# How a Nanobody Meets a YozE Family Protein

The target is a YozE family protein from Lactobacillales, and the binder is a nanobody. Residues in each are numbered sequentially along the chain shown.

Target sequence: MIILTFKKWLKTFESVDHPIGDLARDVLSDKDFPNKINSVEDITEYLSSKRASTAAISTAENAYLYYSLDENLVTYVNNELVWRNKN

Starting binder sequence: EVQLVESGGGLVQAGGSLRLSCAASGFTLSLGFNYWYRQAPGKEREWVAAIYIDGNTSYADSVKGRFTISRDNSKNTVYLQMNSLKPEDTAVYYCNVLLILKGGRHLDYWGQGTQVTVSS

All structures and binding outcomes described here were computed, not measured.

## The CDR1 aromatic beside H18

The first step was the mutation Y35->S, in CDR1 of the binder. The Y35->S variant was predicted to bind the target worse, so the starting design remained the parent. In the parent, the binder's Y35 lay against H18 and P19 of the target. With serine there, the model could not place the residue reliably against the target. A likely reason is size: serine is small and polar, and cannot cover the surface that the tyrosine ring had covered.

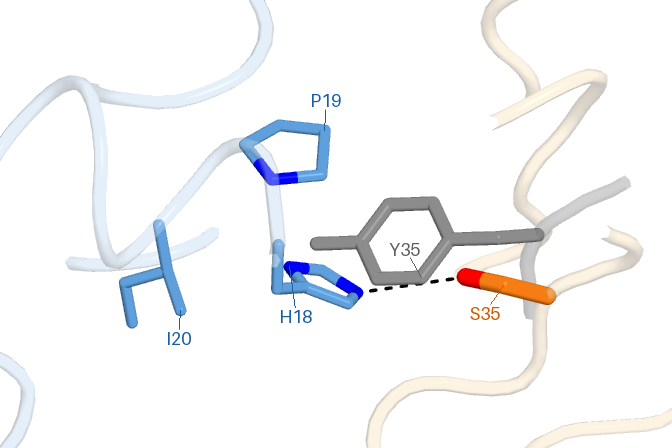
Y35->S in close-up, with the old side chain in gray, the new one in orange, and target residues H18, P19 and I20 in blue. Here and below, any dashes link polar atoms that lie close in one sampled model; the text goes by what most predictions agree on, which may be fewer bonds.

## The CDR3 glycine beside D70

The next step was G103->H, in CDR3. After G103->H, the predicted affinity for the target was about the same, and the parent was kept. G103 of the binder used its backbone to hydrogen-bond target residue D70, and H103 did likewise. Since this contact does not depend on a side chain, it could plausibly survive the change. The imidazole ring made no recorded contact of its own.

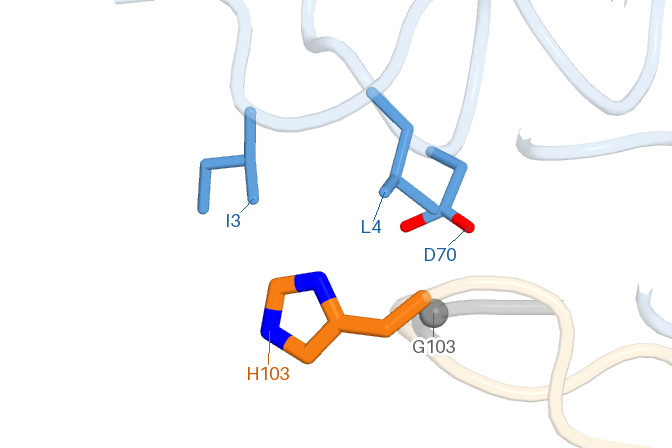
G103->H, drawn with target residues I3, L4 and D70.

## The CDR2 tip near E61 and L65

The mutation D54->Y followed, in CDR2. With D54->Y in place, the binder was expected to bind the target about as strongly as before, and the parent did not change. D54 had sat close to the target's E61, a residue of like charge. Y54 instead packed against L65 and L81 of the target, and its side chain hydrogen-bonded the backbone of L81. Meanwhile the neighboring binder residue I53 lost its packing on target Y76. The new contacts may have been offset by that loss, although removing a like-charge pair might have been expected to help.

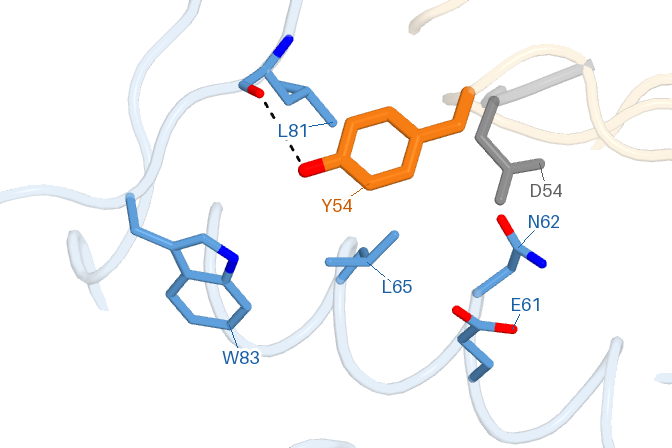
D54->Y, with target residues E61, N62, L65, L81 and W83 shown.

Also in CDR2, the next step was N56->G. For N56->G, binding to the target was predicted to hold roughly level, and the parent stayed in place. N56 of the binder had only grazed target E61, and G56 made no lasting contact at all. Binder residue Y52 also lost its packing on target T59 and its hydrogen bond to it. The small effect suggests that neither the asparagine side chain nor the Y52 contacts with T59 contributed much in this design.

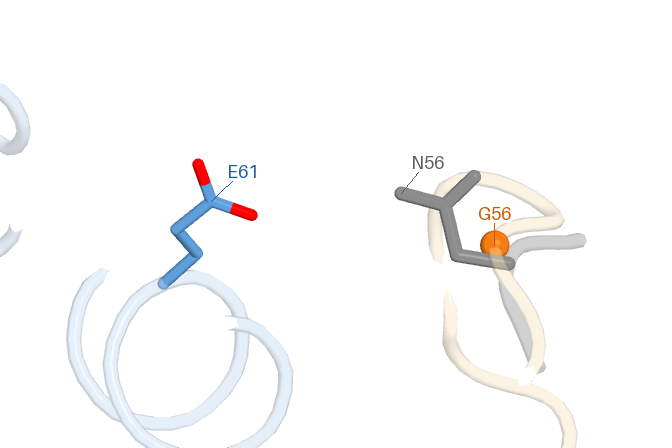
N56->G, shown beside target residue E61.

## The base of CDR3 against F13 and H18

The step then moved to L98->T, in CDR3. With L98->T introduced into the binder, binding to the target was predicted to weaken greatly, and the parent was retained. L98 had packed on F13 and H18 of the target. For T98 the model offered no dependable placement. Threonine is shorter and more polar than leucine, so it probably fills this greasy contact poorly.

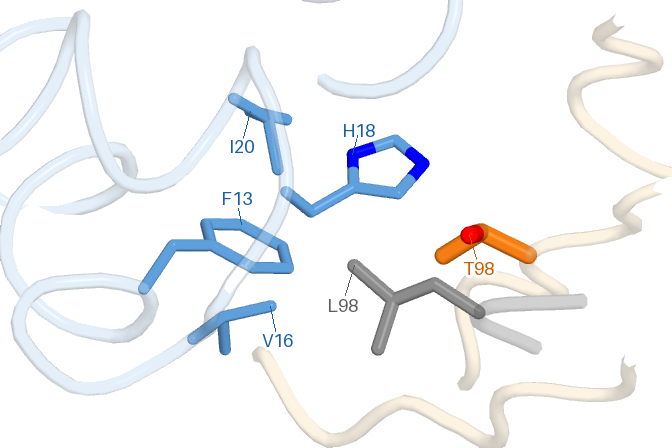
L98->T, with target residues F13, V16, H18 and I20.

Two positions earlier in CDR3, the next mutation was N96->R. N96->R on the target: a probable, and large, impairment by prediction. The parent was unchanged. N96 of the binder had made only marginal contact with target H18, yet the arginine variant had no trustworthy pose. The old contact is too slight to explain so large an effect; one possibility is that the longer side chain does not fit here.

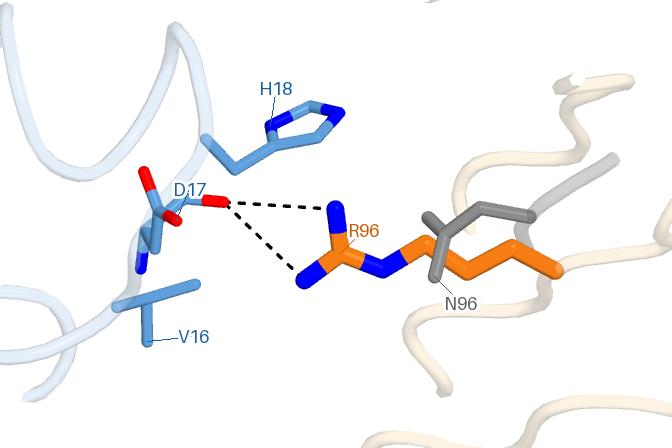
N96->R, drawn with target residues V16, D17 and H18.

## The CDR2 isoleucine over the Y66 and Y76 surface

Back in CDR2, the step was I53->L. The I53->L variant was predicted to bind the target about as well, and the parent carried on. I53 had packed on L65, Y66 and Y76 of the target. L53 kept Y66 and Y76, exchanged L65 for L69 and L81, and added a backbone hydrogen bond to N62. The two side chains are similar in size and both hydrophobic, which plausibly explains why the surface accepted either.

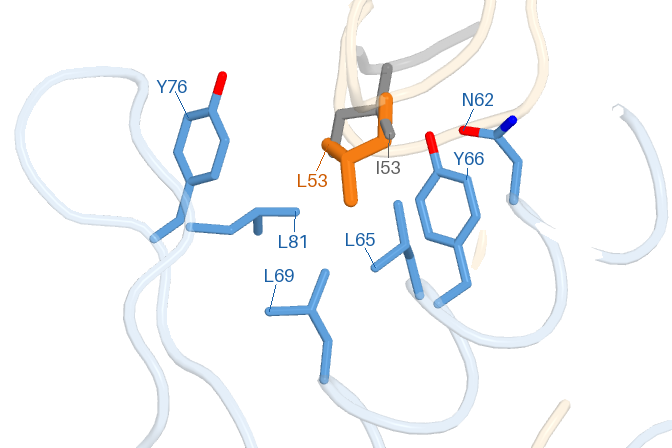
I53->L, with target residues N62, L65, Y66, L69, Y76 and L81.

## CDR3 again, near H18

The next step returned to the binder's L98, with L98->P. After L98->P, the predicted affinity for the target was much lower, and the parent was kept. The packing of L98 on target residues F13 and H18 was again replaced by no reliable placement. Proline is hydrophobic, so polarity cannot be the whole story at this position. Like threonine, though, it is smaller than leucine, and its rigid ring may also disturb the loop.

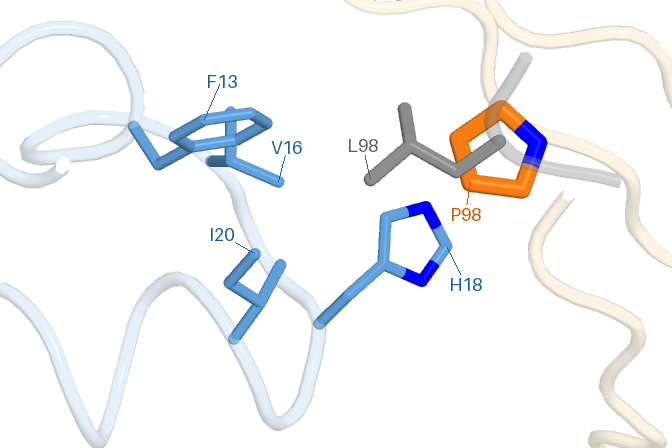
L98->P, with the variant laid onto the earlier design's pose beside target residues F13, V16, H18 and I20.

N96 of the binder was also revisited, with N96->Y. With N96->Y, the binder was expected to bind the target far less strongly, and the parent stood. As with arginine, the slight brush of N96 against target H18 gave way to an interface the model could not settle. Arginine and tyrosine differ in charge and aromaticity but are both much larger than asparagine, so limited room is the simplest shared explanation.

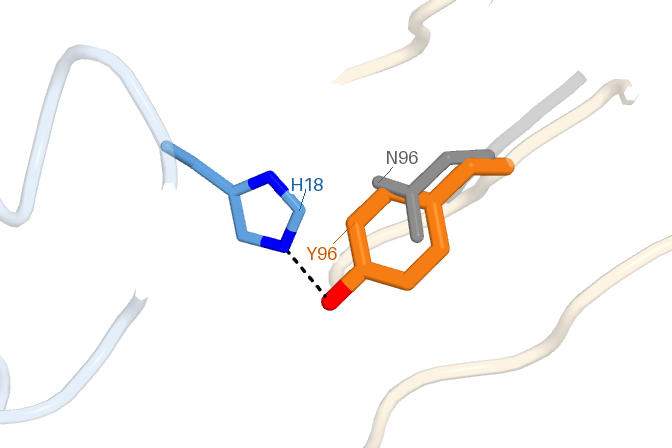
N96->Y, shown with target residue H18.

## The CDR2 face over N62 and Y66

The next step was Y52->I, in CDR2. For Y52->I, predicted binding to the target was higher, and the variant became the new parent. Y52 of the binder had packed on S58, T59 and N62 of the target and hydrogen-bonded T59. I52 gave up that bond and packed on N62 and Y66 instead. Its neighbor I53 gained a backbone hydrogen bond to Y66, while the binder's S58 lost its packing on target A55. A compact hydrophobic side chain probably suits the neighborhood of the Y66 ring better than one reaching toward polar residues.

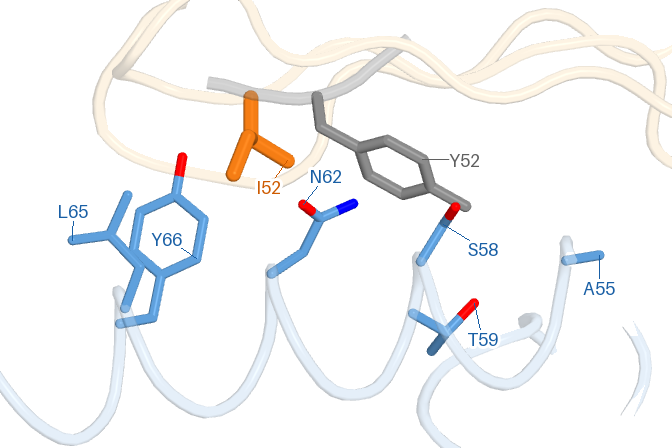
Y52->I, with target residues A55, S58, T59, N62, L65 and Y66.

In the same loop, the next mutation was S58->Q. With S58->Q introduced into the binder, binding to the target was predicted to improve, so this variant became the parent. The binder's S58 had by then only skimmed the target's own S58. Q58 packed on that target serine and hydrogen-bonded it along with T59 and N62. Framework residue W47 of the binder lost its packing on A55. The longer amide side chain can probably reach polar partners that serine could not.

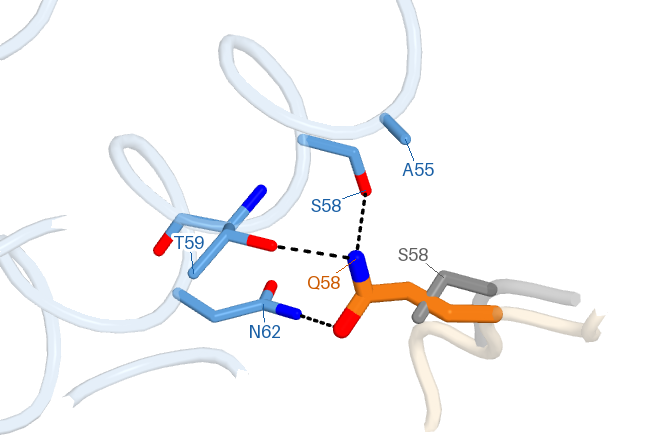
S58->Q, with target residues A55, S58, T59 and N62.

## The CDR3 hydrophobic anchor at F13 and Y66

The step in CDR3 was I100->R. I100->R on the target: a probable impairment, predicted to be severe. The parent was left as it was. I100 of the binder had packed between F13 and Y66 of the target, and R100 had no credible pose there. Placing a charged side chain against these aromatic residues, where a hydrophobic one had been, is a likely cause.

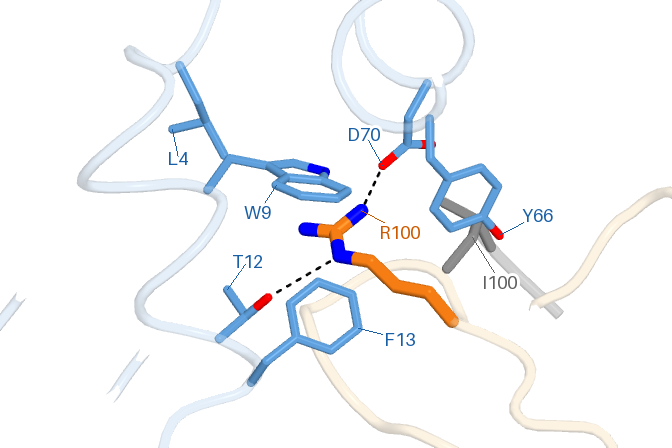
I100->R, with target residues L4, W9, T12, F13, Y66 and D70.

## CDR2 and CDR3 changed together

The next step joined two loops: Q58->L + G104->H. The Q58->L + G104->H variant was predicted to bind the target much worse, and the parent was retained. Q58 had supplied the hydrogen bonds to S58, T59 and N62 of the target, while the backbone of G104 had bonded T12 and D70. Neither new residue could be placed with confidence. Leucine cannot make the glutamine's side-chain hydrogen bonds, but the pairing leaves open which mutation did the damage.

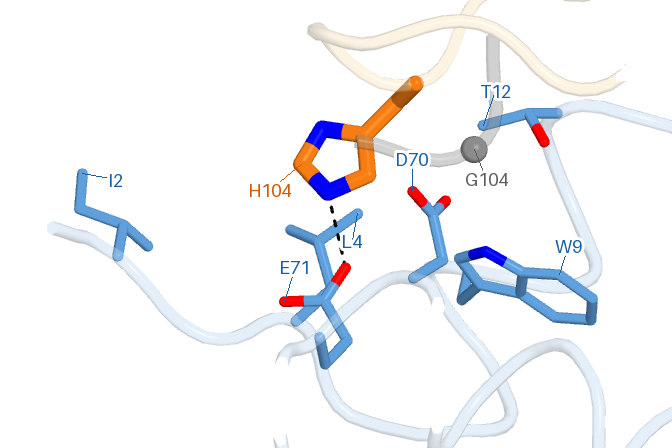
G104->H, with target residues I2, L4, W9, T12, D70 and E71.

## The CDR1 phenylalanine at Y66

The mutation F33->L came next, in CDR1. After F33->L, the predicted affinity for the target was about the same, and the parent was kept. F33 of the binder had packed on I20, N62 and Y66 of the target; L33 kept only Y66. Elsewhere, the side chain of Q58 gained a hydrogen bond to the backbone of A55, and H106 packed on V16. These gains may have balanced the smaller hydrophobic contact.

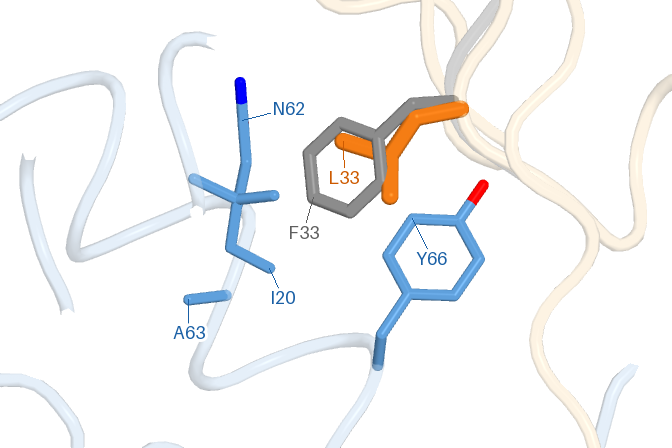
F33->L, with target residues I20, N62, A63 and Y66.

## CDR3 contacts with T12, D70 and H18

Two CDR3 residues changed in the next step, G104->Q + D108->G. With G104->Q + D108->G, the binder was expected to bind the target far less strongly, and the parent was unchanged. The backbone of G104 had bonded T12 and D70 of the target, while D108 had packed on H18 and hydrogen-bonded it. Neither replacement had a dependable pose. Glycine has no side chain with which to replace the aspartate's contacts, but the share owed to each mutation cannot be separated.

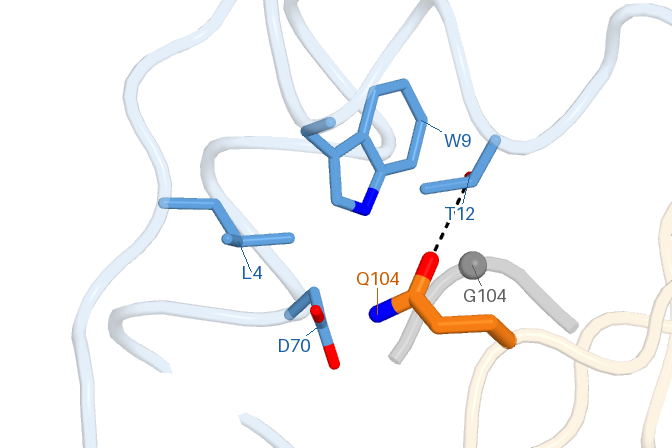
G104->Q, with target residues L4, W9, T12 and D70.

## CDR1 at Y76 and H18

The next step paired two CDR1 mutations, S30->N + Y35->H. For S30->N + Y35->H, predicted binding to the target was higher, and the pair entered the parent. S30 of the binder had made a backbone hydrogen bond to Y66, whereas N30 hydrogen-bonded Y76 instead. Y35 had packed on H18 and P19, and H35 kept H18 alone. Histidine retains an aromatic ring for that contact, but the gain cannot be assigned to either mutation.

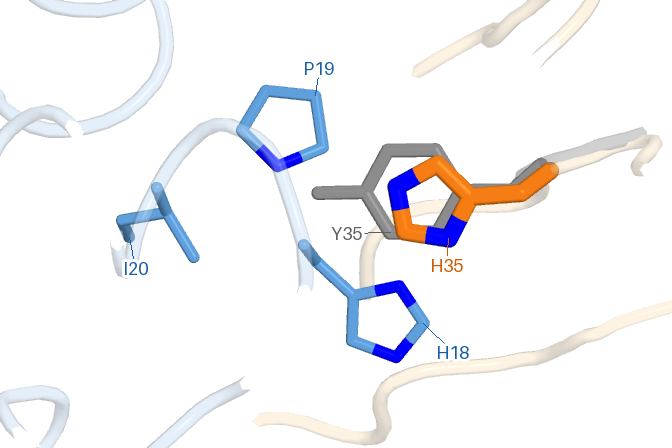
Y35->H, with target residues H18, P19 and I20.

The following step tested the new histidine with H35->T. With H35->T introduced into the binder, binding to the target was predicted to weaken, so H35 stayed in the parent. T35 scarcely met target H18. The binder's framework residue Y37 also lost its packing on H18 and its hydrogen bonds to H18 and the D17 backbone, although F33 now packed on H18. As with serine earlier, the replacement is small and lacks an aromatic ring, which probably leaves this surface poorly covered.

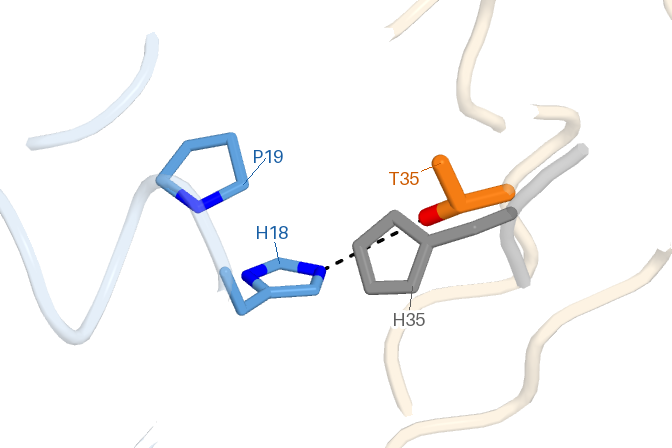
H35->T, with target residues H18 and P19.

## The CDR3 anchor once more

The last step was I100->N. I100->N on the target: a probable impairment, again predicted to be large, leaving the parent as the final design. The packing of I100 on target F13 and Y66 was lost, with no reliable pose in its place. Asparagine is uncharged, so charge alone cannot account for the failures here; a polar side chain in a hydrophobic contact fits both.

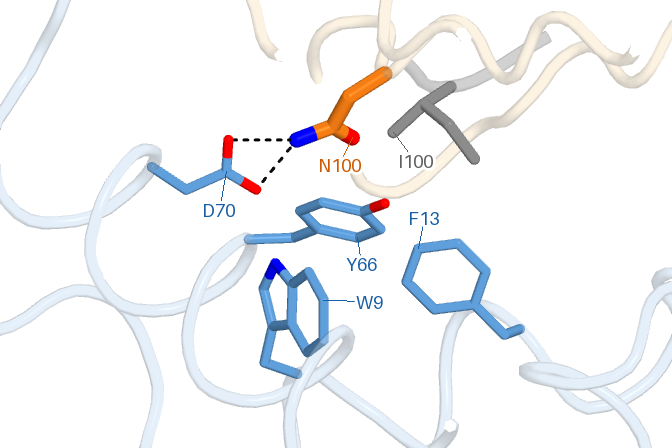
I100->N, with target residues W9, F13, Y66 and D70.

The overall best design therefore carried S30->N, Y35->H, Y52->I and S58->Q, and was predicted to bind far better than the starting design.

Final binder sequence: EVQLVESGGGLVQAGGSLRLSCAASGFTLNLGFNHWYRQAPGKEREWVAAIIIDGNTQYADSVKGRFTISRDNSKNTVYLQMNSLKPEDTAVYYCNVLLILKGGRHLDYWGQGTQVTVSS

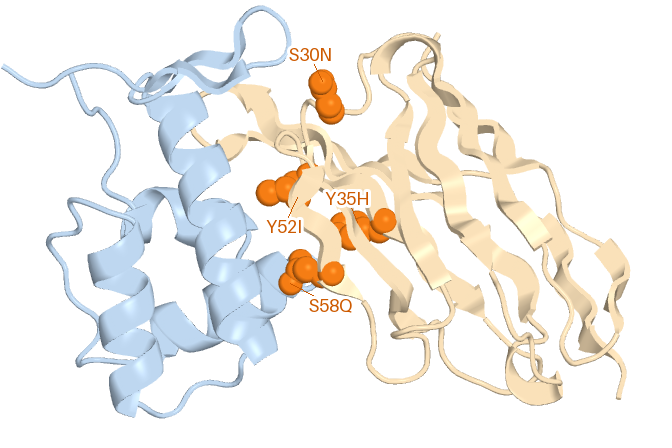
The whole final complex, with the target in pale blue, the binder in pale orange, and the side chains that differ from the start as orange spheres.

## What this target wants from a binder

The predictions favor a hydrophobic core in CDR3. Position 98 wants leucine against F13 and H18 of the target; threonine and proline both failed there. Position 100 wants isoleucine, or perhaps a similar hydrophobic residue, against F13 and Y66, and polar or charged side chains are best avoided. Position 96 favors asparagine over much bulkier residues.

In CDR1, position 35 favors an aromatic ring beside H18 over small serine or threonine. Histidine arrived together with N30, so its advantage over tyrosine is unproven, as is the value of N30 itself.

In CDR2, isoleucine at position 52 suits the surface around N62 and Y66, and glutamine at 58 suits the polar group of S58, T59 and N62. Leucine at 58 is doubtful, having been tried only alongside G104->H. Keeping G104 and D108 is prudent, though neither was tested alone.

Other positions look more forgiving. Single changes at 33, 53, 54, 56 and 103 made little predicted difference, which makes them places for cautious variation rather than the likeliest sources of gain.